The target is the gamma subunit of caffeine dehydrogenase from Pseudomonadota, or possibly one domain of it: MTEISIKINGEEIATDVESRLSLADFIRDHRRLTGTHLGCEHGVCGACTVLMDGEPVRSCITLAGVSNGSEITTIEGFDDDEPMSQLRQAFHENHALQCGYCTPGMLVAARDIVTRLPDAEEDRVRLELAGNLCRCTGYVGIVKAILSVLEKRRT

The starting binder is a nanobody (VHH) of 123 residues: QVQLQESGGGLVQAGSSLRLACAATGSDVSGYVLGWYRQAPGKQRGMVAIIAANGMPDYADSVKGRFTISRDNAKNTVYLQMNSLKPEDTATYYCHALDARRPYSLRPRPEYWGQGTQVTVSS

Backbone model:
């Protein structure tokens, strides 16, 4: 058992966790935040993507015990977030919301792209998204949505 | 750190085939997005093909149907099979690797380039 203190979506949490407990399992099972989805559990598909200290991480291969002192933001924590609001609207307009399974991780990855890479062009967006695997929805709509938000944010 | 070494470039006639290989050393790249980019003199470096960790490829429109990207994770190597080569394919070809997995917070995601291999296609 490891004692941790972490902040999730603005809430401070101090508890003991088993040493092999993943951050994804902690988020879903201990905190009941089920918007974070599990897919491959090997860090390959990206369905489990959350923010840790403002950076996207694969929560299924991150240990809860090593997340001590970190700030975690899950999809549920973006209610008043302007980039995420733009992205949710753009995903809707470009038909990027066909299957809900990969959408939360994809939205977190998309937010990282538009905030970290404001000058990104299509080839870079496609490269960044290649780490988030989704076969329910074609990437054409997702790429279009991200490019439209990048364009709006540059003006 | 990852080191990328391209091989397989050369001078060939239009309509010929070449196979490029890029061997990675220093770390296992099985979780990386791997790719090939090219740069002709006076032009910007552009994507040719990328391949996700699960083997899913994506291609530039100019090479679809002629080029095939593949990866062999056991050999830590990515390949580009180039068929029906055209003079327009003449460029320096660069191997690229991007770590798409980040189990810990790293800034930015590590990415690496090879030194390039020349492909020249004569008419």

The site includes a helical stretch of the target, D123 to G131, where L127 and A130 lie among charged residues. The binder's V33, I50, H96 and L98 gather on target L127, while its D58, R109 and E111 form salt bridges with target R126, E128 and R124, respectively. The binder's CDR3 loop also reaches a target strand, E55 to R58, and a loop at G43. Numbering is sequential along each chain and follows no antibody scheme.

All structures here, and all verdicts on whether a change strengthens, weakens or preserves binding, are computed rather than measured.

Round 1. Binder I50, in CDR2, rests on target L127, and the backbone of A100, in CDR3, hydrogen-bonds to target R58. How does the I50L+A100G variant stack up against the starting design on predicted binding?

Result: Roughly level, so the starting design remains the running best. L50 touches target R126 as well as L127, and G100 keeps the backbone bond. Binder Y104 gains contact with target M52, while binder R101 loses target G43. The pair seems to preserve the main interactions without adding much.

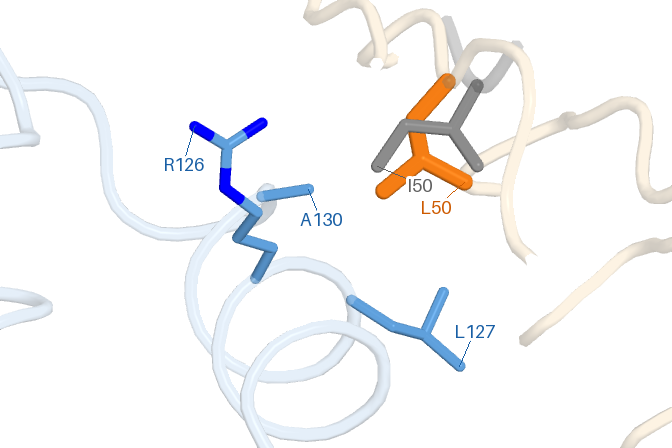
I50L beside target R126, L127 and A130, with the old side chain gray, the new one orange and target residues blue. The close-ups each come from a single predicted structure, whose polar contacts are dashed; the text goes by what most predictions agree on, which may be fewer bonds.

Round 2. Binder N54, in CDR2, lies against target L133. Would the N54P variant outcompete the running best for the target?

Result: No, it is predicted to lose by a wide margin and is dropped. The variant has no reliable modelled placement on the target. Proline restricts the backbone and removes its amide hydrogen, which may distort this part of CDR2.

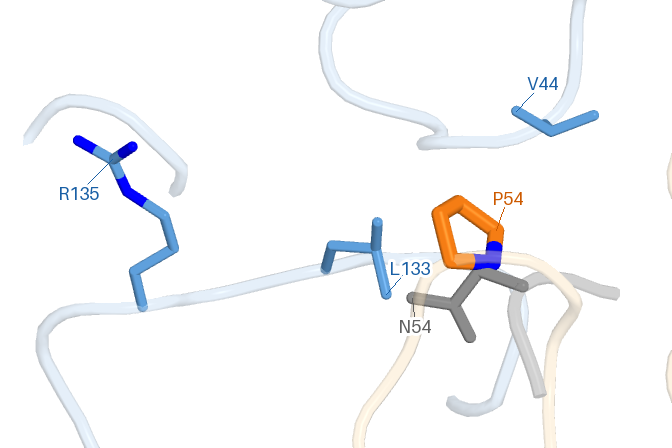
N54P with target V44, L133 and R135.

Round 3. Binder L106, in CDR3, only grazes target E55. If L106H were the only difference from the running best, would binding remain the same?

Result: Yes, it is expected to stay about the same, and L106 is retained. H106 makes no lasting contact with the target, so there is probably little to gain or lose here in this design.

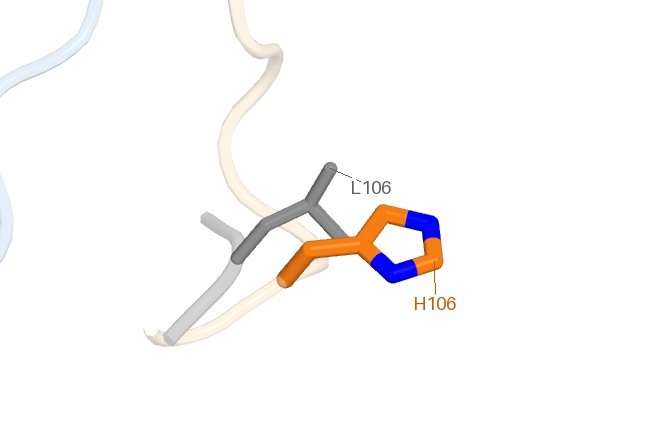
L106H, with no target residue near enough to draw.

Round 4. Binder D58, in CDR2, lies against target R126 and forms a salt bridge with it. Is the D58V variant expected to keep, gain or lose binding?

Result: It is expected to lose a great deal, and D58 stays. No dependable bound arrangement emerges. Valine gives up the charge, and its short, branched side chain probably offers the arginine too little surface in return.

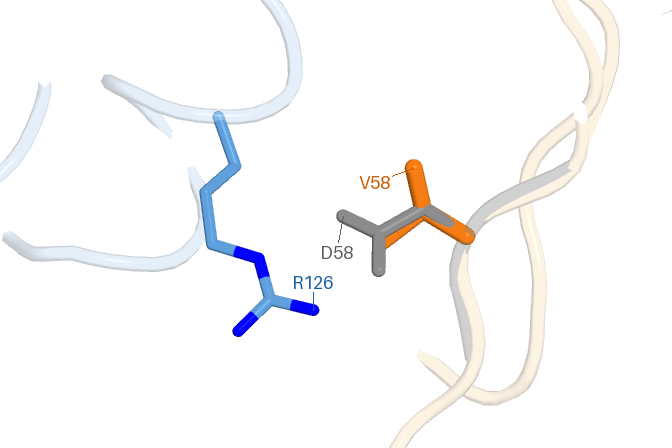
D58V near target R126, with the variant laid onto the earlier design's pose.

Round 5. Binder D58 still pairs with target R126. Does predicted binding rise after D58G?

Result: No, it falls sharply, and the change is discarded. Again the binder cannot be placed with confidence. Glycine supplies neither charge nor side-chain packing, suggesting that this position needs some substantial interaction with target R126.

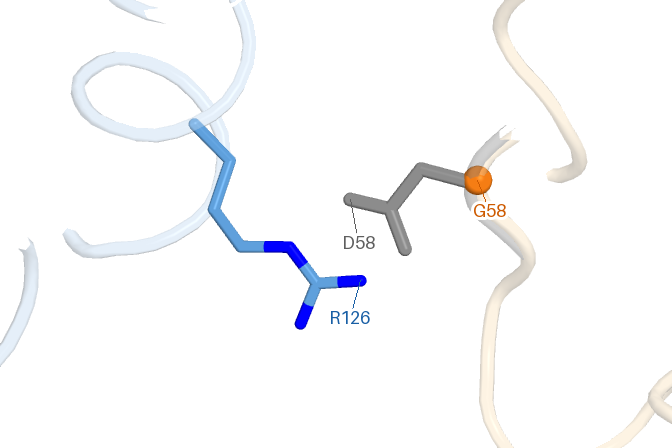
D58G near target R126, with the variant laid onto the earlier design's pose.

Round 6. Binder A100 meets target R58 through a backbone hydrogen bond. How does the A100L variant compare with the running best on binding?

Result: It is predicted to be ahead and becomes the running best. L100 keeps the backbone bond and adds packing against target E128 and G131, while binder Y104 gains contact with target P56. Glycine leaves open space on a helix surface, and leucine plausibly fills room beside G131 that alanine cannot.

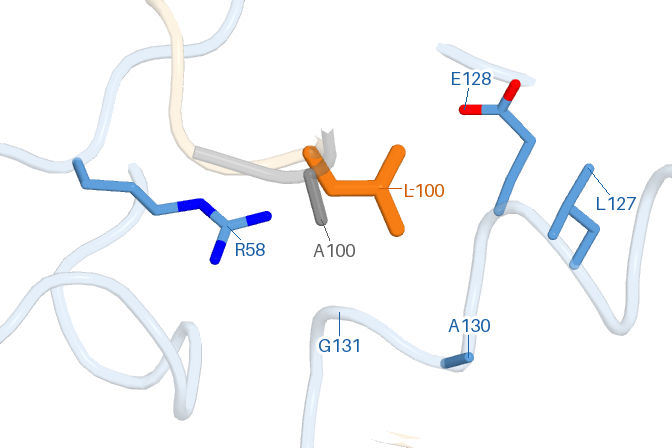
A100L among target R58, L127, E128, A130 and G131.

Round 7. The backbone of binder S105, in CDR3, hydrogen-bonds to target E55. Would the S105R variant outcompete the running best?

Result: Plausibly not; they are computed to be evenly matched, and S105 stays. R105 keeps the backbone bond and adds a salt bridge to target D53. The cost of shedding water and immobilizing a long side chain may cancel that attraction.

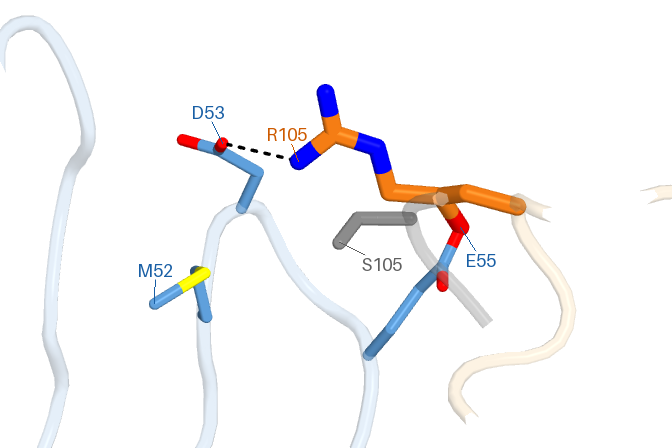
S105R with target M52, D53 and E55.

Round 8. Binder L100 sits against target E128 and G131, with its backbone bonded to target R58. If L100Q were the only difference, would binding remain the same?

Result: No, it is predicted to decrease, so leucine is kept. Q100 holds the R58 bond and adds hydrogen bonds to the target backbone at L127, E128 and G131. However, binder Y104 loses its contacts with target E55 and P56, and binder R109 comes near the similarly charged target R124. The new bonds probably fail to repay these shifts and the removal of a polar amide from water.

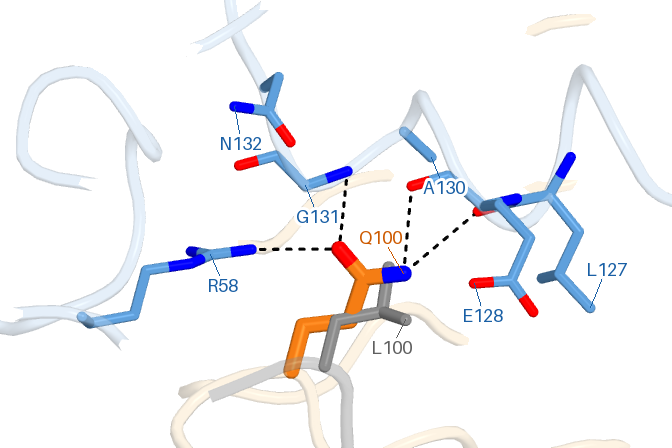
L100Q among target R58, L127, E128, G131 and N132.

Round 9. Binder D58 offers target R126 both packing and an opposite charge. Is the D58W variant expected to keep, gain or lose binding?

Result: It is expected to gain, and D58W is carried forward. W58 lies against target R126 without a salt bridge. Binder A52 gains contact with target A130, though binder M47 loses a backbone bond to target D123, and binder A53 and H96 part from target V44 and L127, respectively. A broad aromatic ring suits arginine's flat, charged end, and may compensate for the lost salt bridge as valine and glycine cannot.

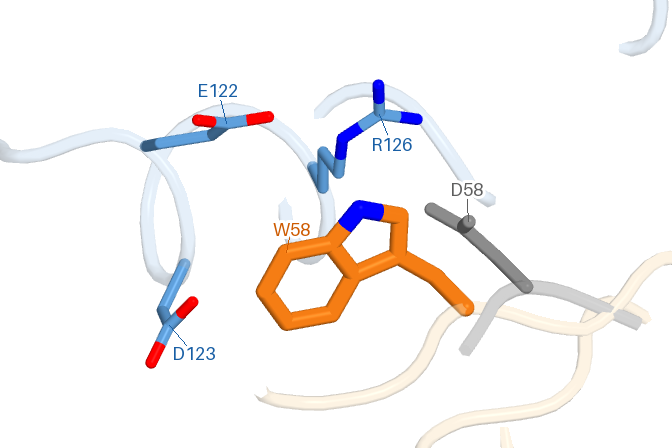
D58W beside target E122, D123 and R126.

Round 10. Binder L100 now touches target E128, A130 and G131, and retains its backbone bond to target R58. Does predicted binding rise after L100V?

Result: No, it drops steeply, and L100 stays. V100 keeps the backbone bond but packs only against target G131, and binder A52 loses target A130. Valine is also hydrophobic, so the likely problem is shape: it branches early and lacks the reach to E128.

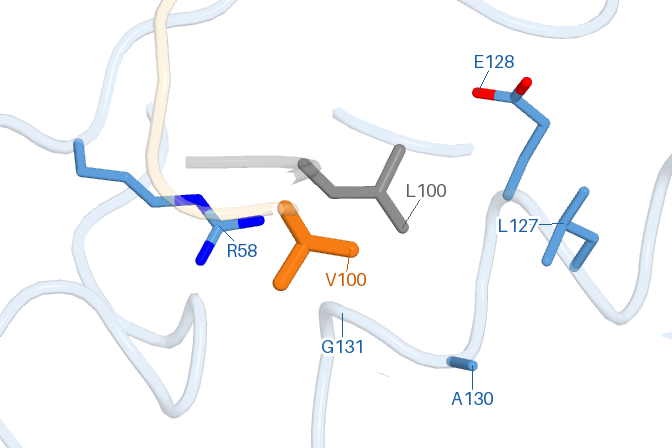
L100V among target R58, L127, E128, A130 and G131.

Round 11. Binder S105 now hydrogen-bonds to target E55 through both backbone and side chain. How does the S105G variant stack up against the running best?

Result: It falls behind on predicted binding and is set aside. G105 has no stable contact with the target. Even the backbone bond disappears, which suggests that glycine loosens this part of the loop.

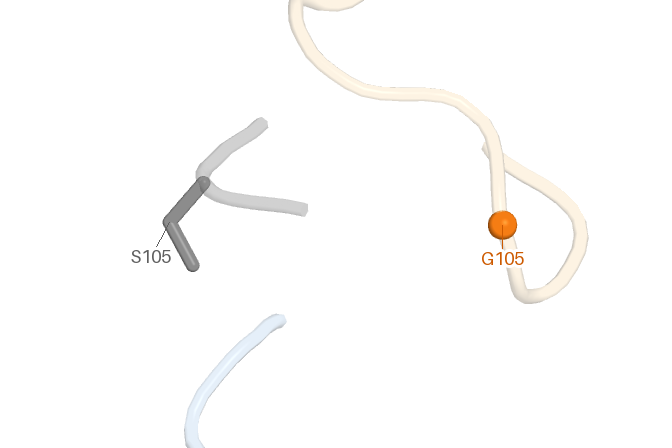
S105G, with the old binder laid onto the new pose and no target residue near enough to draw.

Round 12. Binder L100 contacts target E128, A130 and G131 and bonds to R58, while binder L106 just brushes target E55. Would the L100F+L106H variant outcompete the running best?

Result: Yes, it is predicted to, and both changes are kept. F100 presses on target E128 and G131 without the R58 bond or A130 contact, and H106 lightly touches target D53 and E55. Binder A52 loses target A130, and binder Y104 loses its packing on target E55 and P56. These contacts do not explain the gain. The flat ring may fit well over G131, and L106H alone is neutral in round 3, but that is a different background, so the credit belongs to the pair.

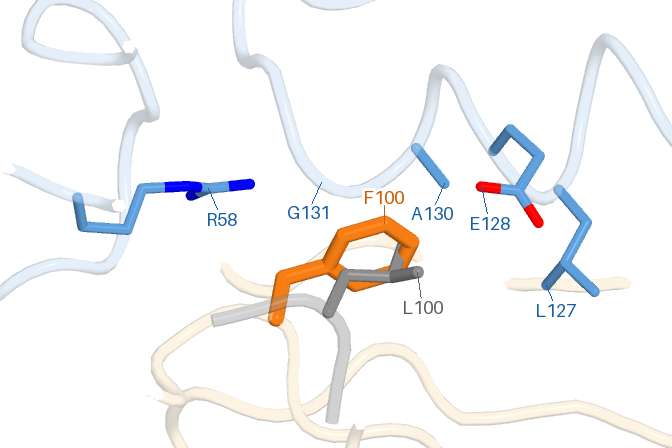
L100F among target R58, L127, E128, A130 and G131.

Round 13. Binder F100 lies across target E128 and G131. If F100V were the only difference, would binding remain the same?

Result: No, modelled binding decreases greatly, and F100 stays. V100 touches only target G131, although binder A52 regains target A130. As in round 10, valine appears too short to cover this patch.

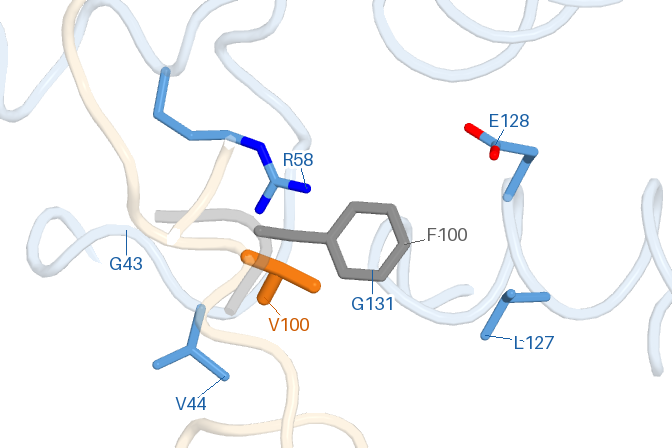
F100V with target G43, V44, R58, L127, E128 and G131.

Round 14. In the running best, binder S105 rests against target M52 and E55. Is the S105P variant expected to keep, gain or lose binding?

Result: A gain is expected, and this variant becomes the running best. P105 touches the same residues, but its neighbours do more. Binder Y104 adds packing on target T62 and a hydrogen bond to the backbone of target L63, and binder H106 hydrogen-bonds to target D53. Proline may hold the loop in a useful shape, an idea consistent with flexible glycine doing worse and arginine making little difference.

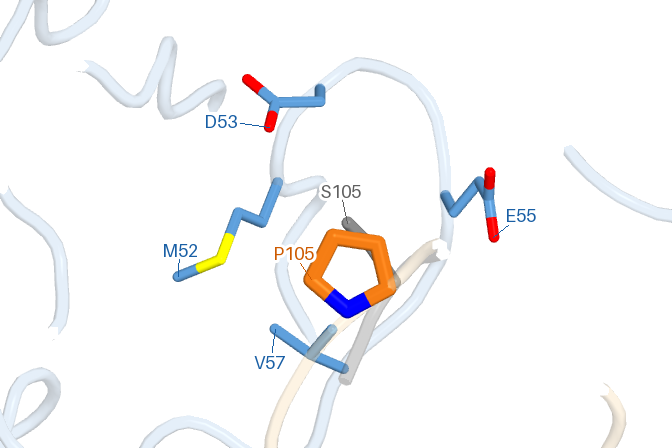
S105P with target M52, D53, E55 and V57.

Round 15. Binder R101, in CDR3, lies along the target loop at G43 and V44. Does predicted binding rise after R101F?

Result: No, it falls, and R101 is retained. F101 contacts target I61 instead, which apparently does not make up for leaving G43 and V44.

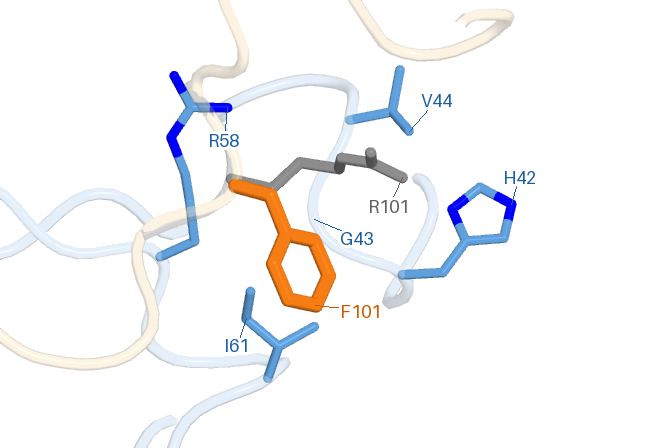
R101F with target H42, G43, V44, R58 and I61.

The best design overall comes from round 14 and carries D58W+A100F+S105P+L106H. It is predicted to bind far better than the start, and its interface is modelled with confidence. Its sequence is: QVQLQESGGGLVQAGSSLRLACAATGSDVSGYVLGWYRQAPGKQRGMVAIIAANGMPWYADSVKGRFTISRDNAKNTVYLQMNSLKPEDTATYYCHALDFRRPYPHRPRPEYWGQGTQVTVSS

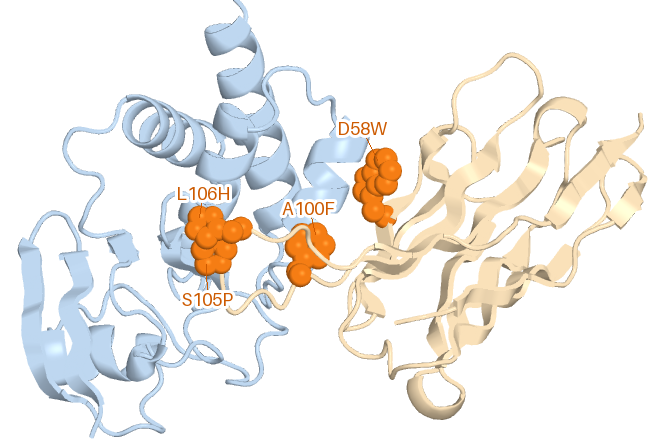
The final complex, with the target pale blue, the binder pale orange and side chains that differ from the start as orange spheres.

For this target, the predictions favor broad side chains against the helical stretch. Binder position 58 does best with tryptophan, which finally covers target E122, D123 and R126. Position 100 favors a large nonpolar residue, leucine or phenylalanine, that reaches both target E128 and G131. Around them, binder I50 and L98 cover target L127, V33 meets target A130, and R109 pairs with target E128.

Along the target strand, the predictions favor a firmly shaped CDR3, with proline at 105 against target M52 and E55, flanked by hydrogen bonds from Y104 and H106. Binder R102 pairs with target E55, though no round tests it, and arginine is preferred to phenylalanine at binder position 101. The predictions argue against proline at binder position 54, valine or glycine at 58, valine or glutamine at 100, and glycine at 105. Close fit and loop shape appear to count for more here than simply adding salt bridges or hydrogen bonds.